# Designing a minibinder against NifX

The target is the nitrogen fixation protein NifX from Kyrpidia spormannii, or possibly one domain of it. The site spans a short strand-lined surface, the helices on either side and nearby loops.

Target sequence: MKVAFATEDGVTVNCHFGHAQSFDIYEIGTEGSRFLERRMIEDGEEEVQRIDGRIEAIRDCAILYVNAIGAAAAARVTRARIHPVKVREGEPLVSILADMHRVLTHNPPPWLRKILMSEAGAANSSGP

The starting design, a helical minibinder of 88 residues: MVEEIKEKILEFYREVEKKFGKDIDKAAAYFFELYQEGKLPFQKDMLNVSPEEAEKVIEELEEIVDDPIFIDRIKRMFFMAFIKKARQ

This is the structural model for those sequences.
């Protein structure tokens, strides 16, 4: 499962979705988490282009952690089947990842297990 | 618990559908605004639902609601609720 973080320092969630110049991408499963890459954002001139550009950068992610996101942007992110989560400014990435891993390893429901197995079995799986 | 939370979710889904019709962007924005403020009618109930109960809720919702984006949001909200419960 891929997770995106709106972070400038790579340590805490501290960016508004619409202003983030990059996203840090992690992969998480039952084995733990690992940093994949930092994806840089190419801004357009229009608000819609900025939102769409950010969505394209994270299209393969299941969850997006931000300090803030506007309702219009959240609606578009949700339509892309990405779950936006607002967290407090300064929330540590490692704390979020540890909490997610604990849930994934403590008898997760079958639909959550299917997501994990799909990612482990197929690198380019398309989910519904 | 399963029946009660399922009915709250369905009632909310029908209310949003009636209120916004085909305007899926407005419906999604409304849902997100309530979610981030903790104001969804079923939101606190999710904290008291076990993984097994959540699975049953999702299975039953999938039989009634033909909206995979909505179902995905409910699944991921349960995941977030499990994370929050685990911190307690």
């Amino acid at each position: 499962m891929k997770v995106a973080f709106a972070t400038e320092d790579g340590v805490t969630v501290n960016c508004h979705f619409g202003h983030a110049q990059s996203f840090d991408i992690y992969e998480i499963g039952t084995e733990g988490s690992r940093f994949l890459e930092r994806r840089m954002i190419e801004d357009g001139e229009e608000e819609v282009q900025r939102i769409d550009g950010r969505i394209e950068a994270i299209r393969d992610c299941a969850i997006l952690y931000v300090n803030a996101i506007g309702a219009a942007a959240a609606a578009r992110v949700t339509r892309a089947r990405i779950h936006p989560v607002k967290v407090r400014e300064g929330e540590p990435l490692v704390s979020i990842l540890a909490d997610m891993h604990r849930v994934l390893t403590h008898n997760p429901p079958p639909w959550l297990r299917k997501i994990l197995m799909s990612e482990a079995g197929a690198a380019n799986s398309s989910g519904p | 618990m399963v029946e009660e939370i399922k009915e709250k979710i369905l009632e909310f889904y029908r209310e949003v559908e009636k209120k916004f019709g085909k305007d899926i962007d407005k419906a999604a924005a409304y849902f997100f605004e309530l979610y981030q403020e903790g104001k969804l009618p079923f939101q606190k109930d999710m904290l008291n639902v076990s993984p097994e109960e959540a699975e049953k809720v999702i299975e039953e919702l999938e039989e009634i609601v033909d909206d995979p984006i909505f179902i995905d949001r409910i699944k991921r909200m349960f995941f977030m609720a499990f994370i929050k419960k685990a911190r307690q």

All structures and binding outcomes here are predicted by a model, and none is measured in an assay. Each design mutates the binder and is compared with the parent sequence, the best one so far.

## A29->G

Is A29->G expected to increase the binder's affinity for the target?

No; no change is expected. In the binder's second helix, A29 rests against target A71, while glycine only grazes target A71 and A75. The methyl group seems dispensable, and the parent sequence stays.

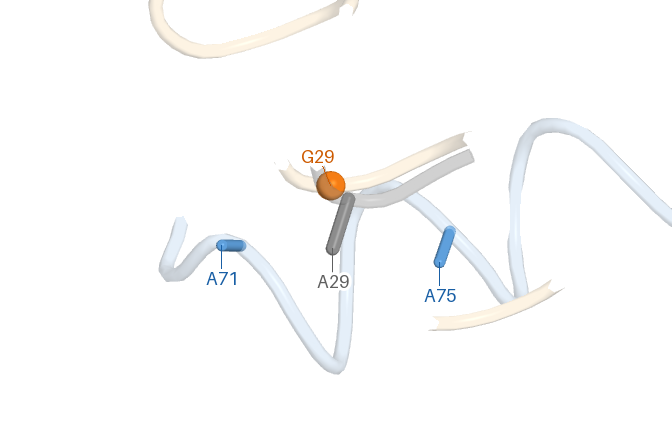
A29->G beside target A71 and A75, with the old side chain gray, the new one orange and target residues blue. Dashes in these pictures mark polar contacts in a single prediction; a bond that most other predictions lack is treated as absent in the text.

## R76->M

In what direction, if any, would R76->M move predicted binding?

Upward. In the binder's fifth helix, arginine hydrogen-bonds to the backbone of target A62 and R81 and lies against target A62 and H83. Methionine gives up those bonds, keeps H83 and reaches target I63. A flexible, nonpolar side chain probably suits this partly hydrophobic spot better than a charge does.

Elsewhere, binder P51, A54 and F79 gain contact with target N107, W111 and P109, respectively, while binder Y35 and E52 lose hydrogen bonds to target H83 and N107. This design becomes the parent sequence.

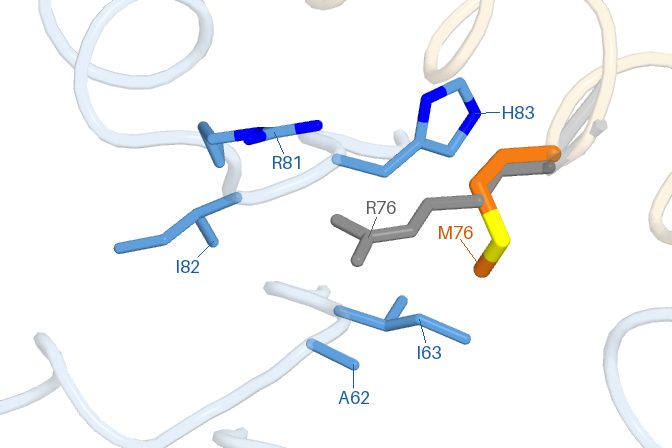
R76->M among target A62, I63, R81 and H83.

## A28->I + R87->K

Is the A28->I + R87->K design a predicted gain or loss for binding?

Seemingly a gain. In the second helix, alanine touches only target A75, whereas isoleucine also covers target T78 and R79. Near the binder's end, lysine keeps arginine's salt bridge to target D99 but drops the one to target E91. The wider nonpolar contact is a plausible cause, though neither mutation is tried alone. Both are carried forward.

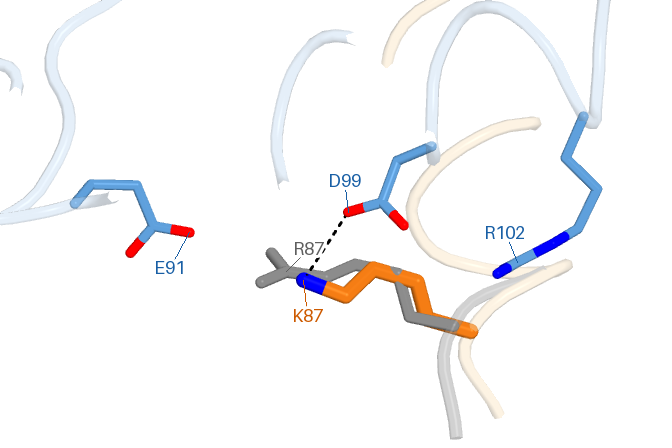
R87->K near target E91, D99 and R102.

## I64->K

Should we expect I64->K to raise affinity?

No; it is predicted to stay about level. Neither side chain at this fourth-helix position makes lasting contact with the target. Binder M80 slips off target H83 at no apparent cost. The parent sequence stays.

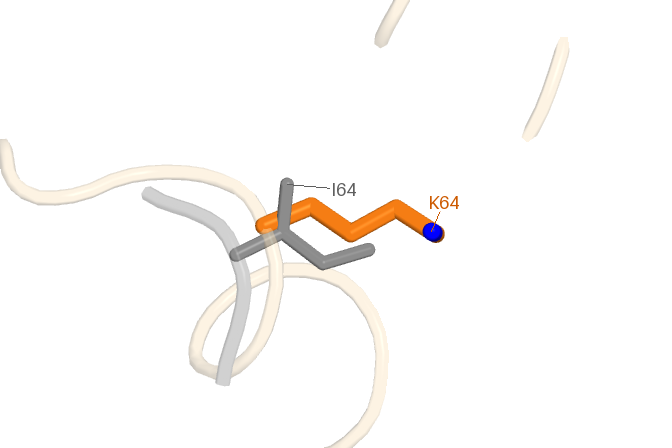
I64->K, with no target residue close enough to draw.

## V2->T + K18->E

Which way, if any, would V2->T + K18->E shift modelled binding?

Neither way; it stays put. Both positions lie in the first helix and are out of steady contact with the target before and after. Binder I69 loses its contact with target T78, apparently harmlessly. Neither mutation is kept.

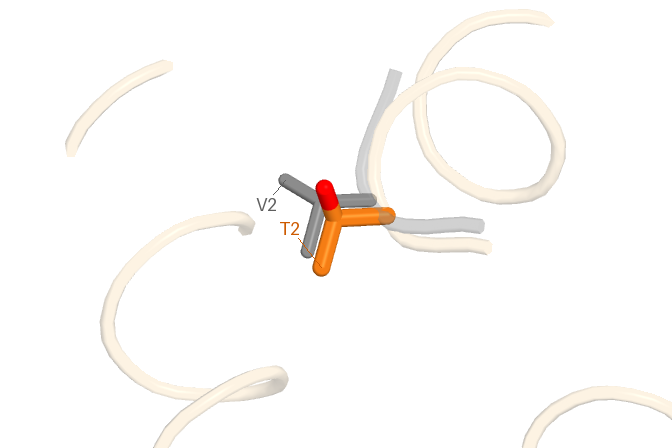
V2->T, with no target residue within drawing range.

## P68->W + F82->L

Does the prediction make P68->W + F82->L a gain or a loss?

A loss, it seems. In the fifth helix, proline only brushes target R81, and tryptophan settles against it. Leucine retains phenylalanine's partners, target V103 and P109, while binder I69 leaves target T78. The bulky tryptophan may disturb the start of the helix, or leucine may cover its hydrophobic patch less well; this pair cannot tell us which. Both are dropped.

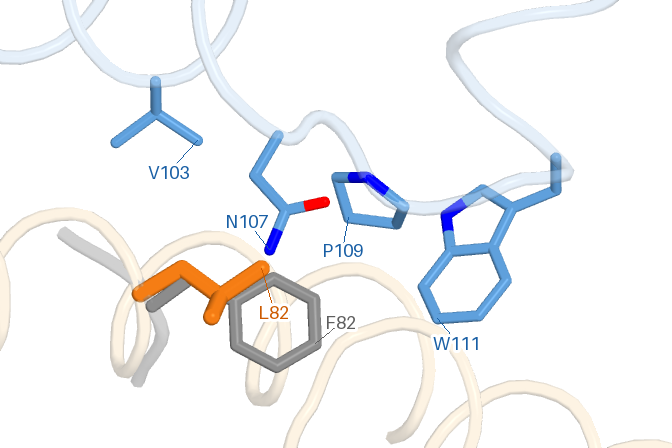
F82->L beside target V103, N107, P109 and W111.

## K18->E

Is K18->E alone expected to increase affinity?

No; no change is expected. Neither lysine nor glutamate holds a contact with the target, which probably explains why reversing this charge matters so little. The parent sequence stands.

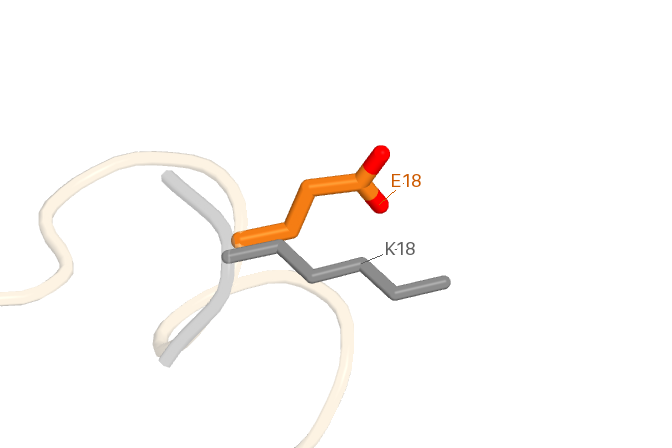
K18->E, with no target residue near enough to show.

## E11->K + F20->Y

In what direction would E11->K + F20->Y move computed binding?

It stays about where it is. The charge reversal and the added hydroxyl both fall in the first helix, and neither position engages the target in either design. They are not carried forward.

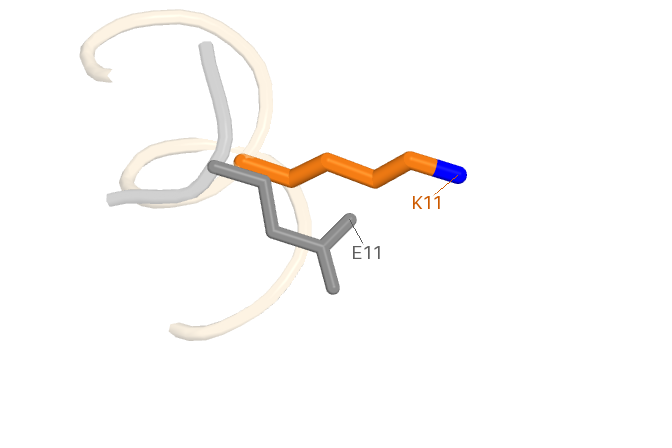
E11->K, with no target residue close enough to appear.

## I58->K

Would you call I58->K a predicted gain or loss?

Seemingly neither; a wash. This fourth-helix isoleucine leans on target W111, and so does lysine. Its long carbon chain can presumably stand in for isoleucine against the ring while its charge stays in water. The parent sequence keeps I58.

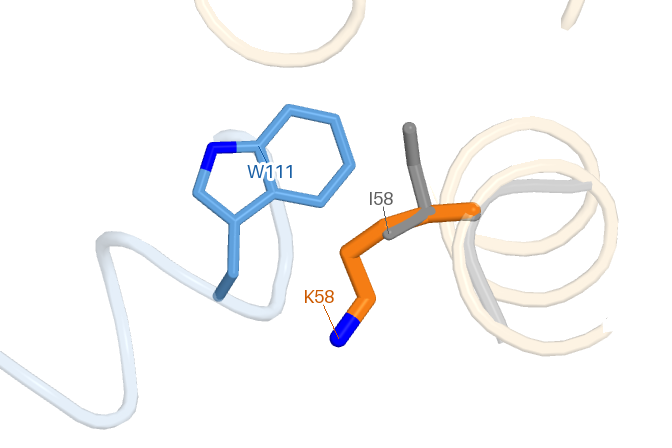
I58->K next to target W111.

## A29->L + K75->R

Is higher affinity expected from A29->L + K75->R?

No; a decrease is expected. Leucine contacts target A71 as alanine does, and in the fifth helix arginine takes over lysine's place against target W111. However, binder E33, I58 and M80 lose hold of target A71, W111 and H83, respectively. Leucine may be too large for a close approach that accepts alanine or glycine, but arginine could also contribute. Neither is kept.

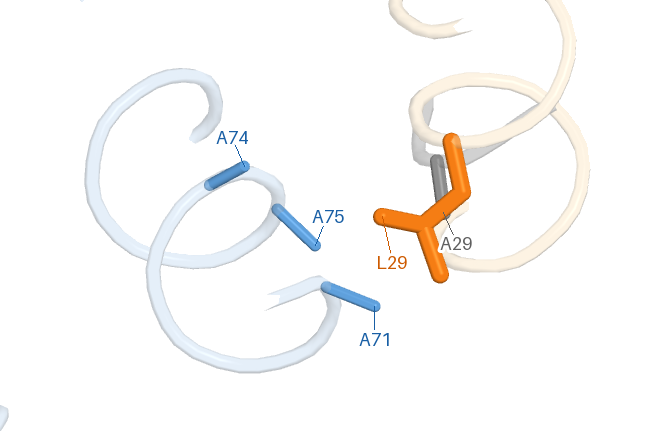
A29->L facing target A71, A74 and A75.

## I83->V + K87->Y

Where would I83->V + K87->Y take predicted binding?

Downward. Both sit late in the fifth helix. Valine touches target D99, M100 and V103, as isoleucine does, but with less bulk. Tyrosine lies against target D99 yet cannot replace lysine's salt bridge. Binder I69 and M80 also lose target T78 and H83. The missing charge pair, looser packing or both could be responsible, and the parent sequence stays.

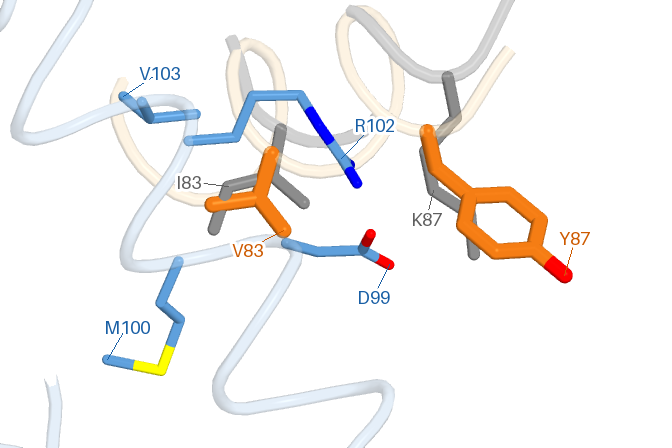
I83->V + K87->Y near target D99, M100, R102 and V103.

## I28->L + K75->R

Is I28->L + K75->R modelled as a gain or a loss?

Apparently neither. Leucine covers target A75, T78 and R79 just as isoleucine does, and arginine again rests on target W111. Binder R73 gains a hydrogen bond to target H83, while binder I58 loses target W111. Since K75->R is tolerated here, A29->L looks the likelier cause of the earlier decline. The parent sequence is unchanged.

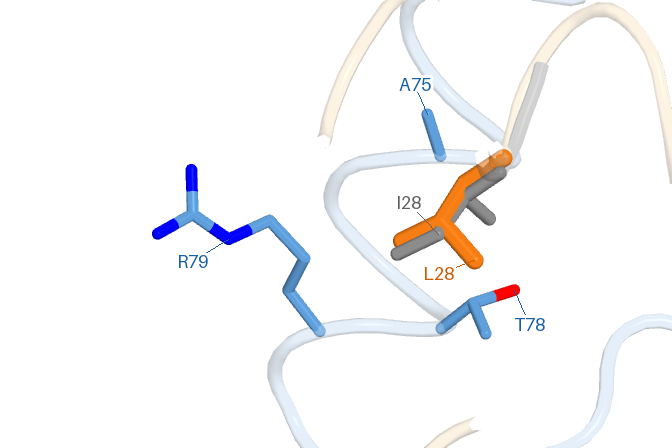
I28->L against target A75, T78 and R79.

## F82->Y

Is F82->Y expected to strengthen binding?

No; it is predicted to hold steady. Phenylalanine contacts target V103 and P109, whereas tyrosine keeps only P109. An aromatic ring on that proline may be enough, with the hydroxyl adding nothing evident. F82 stays.

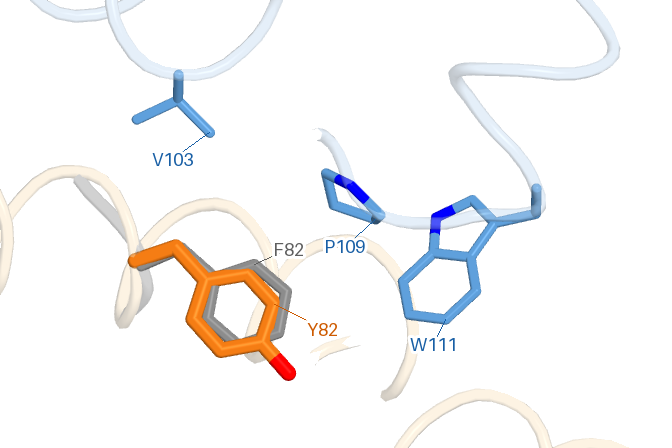
F82->Y near target V103, P109 and W111.

## Y35->F + F79->L

In what direction would Y35->F + F79->L move modelled binding?

Downward. In the fifth helix, F79 fills a hydrophobic pocket formed by target M1, I63, M100, V103, L104, P109 and L112. Leucine retains only L112. In the second helix, Y35->F removes just a glancing contact with target H83, which binder M80 also loses. The underfilled pocket is the likeliest explanation, although F79->L is not tried alone. Both are discarded.

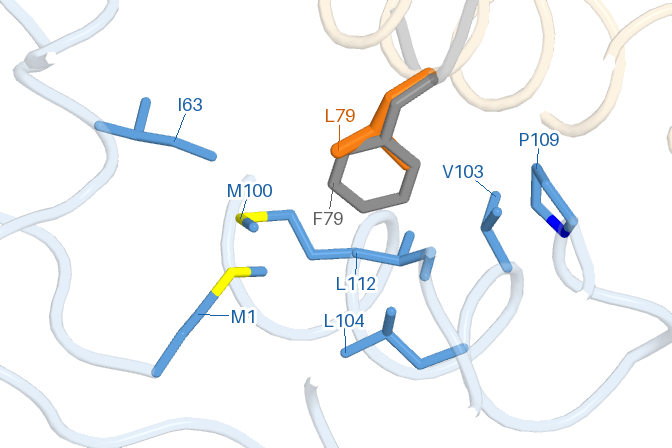
F79->L amid target M1, I63, M100, V103, L104, P109 and L112.

## F31->R + R73->E

Does F31->R + R73->E come out as a predicted gain or loss?

Seemingly a gain. Position 31, in the second helix, has no stable target contact either way. In the fifth helix, glutamate lies against target T78, as arginine does. Binder F32 newly reaches target K86. These contacts do little to explain the result. A negative charge may suit the nearby target R79 and R81, but neither mutation can be credited alone. Both enter the parent sequence.

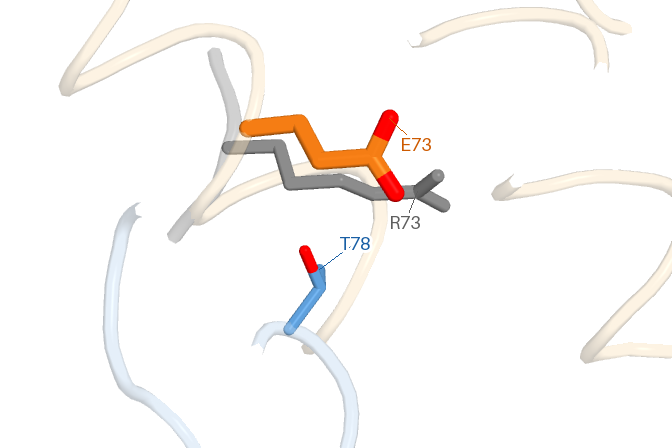
R73->E beside target T78.

## E33->Q + E55->D

Is E33->Q + E55->D expected to increase affinity?

No; no change is expected. Glutamine preserves the second helix's contact with target A71, and aspartate preserves the fourth helix's contact with target P110. Neither glutamate forms a salt bridge with the target, which may be why removing a charge or shortening a side chain is tolerated. The parent sequence stays.

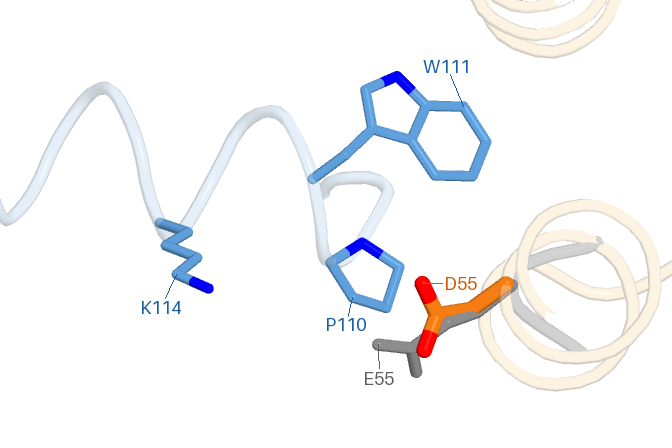
E55->D near target P110, W111 and K114.

## I28->P + F32->W

Which way would I28->P + F32->W move predicted binding?

Downward. Proline keeps target A75 but gives up target T78 and R79, and it may strain the second helix because it lacks a backbone NH. Tryptophan retains phenylalanine's contacts with target I69, A74 and P84, but trades target K86 for A71. Either mutation could be at fault, and neither is kept.

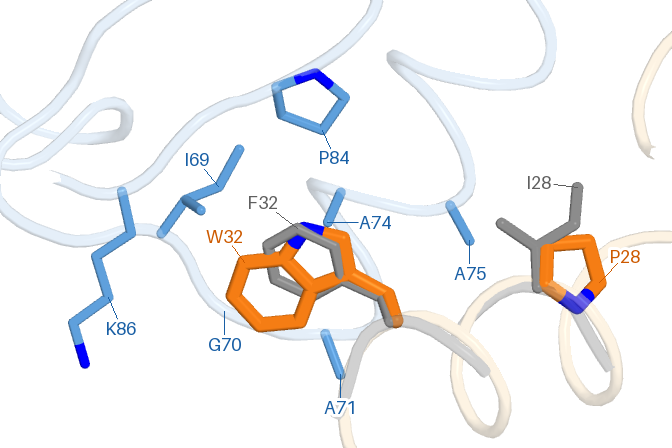
I28->P + F32->W near target I69, A71, A74, A75, P84 and K86.

## What this target wants

The best design carries A28->I + F31->R + R73->E + R76->M + R87->K. It is predicted to bind far better than the starting design, with a confidently modelled interface.

Final sequence: MVEEIKEKILEFYREVEKKFGKDIDKAIAYRFELYQEGKLPFQKDMLNVSPEEAEKVIEELEEIVDDPIFIDEIKMMFFMAFIKKAKQ

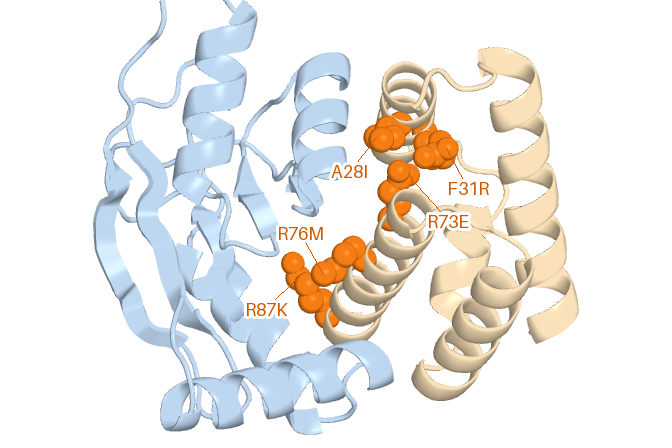
The final complex, with the target pale blue, the binder pale orange and side chains that differ from the start as orange spheres.

The predictions favor a hydrophobic center on the binder's fifth helix: phenylalanine at 79 in the pocket around target M100 and L104, methionine at 76 against target I63 and H83, isoleucine at 83 by target V103, and an aromatic ring at 82 on target P109. On the second helix, they favor isoleucine or leucine at 28, a small residue at 29 and phenylalanine at 32.

Around this center, binder D25, D72 and K87 pair with target R79, R81 and D99, respectively, while binder I58, K75 and F78 lie against target W111. Binder R31 and E73 are favored as a pair. The first-helix mutations make little predicted difference.

The predictions discourage arginine at 76. With less certainty, because these mutations come in pairs, they also discourage shrinking 79, 82 or 83, adding bulk at 29, 32 or 68, placing proline at 28 and removing the positive charge at 87.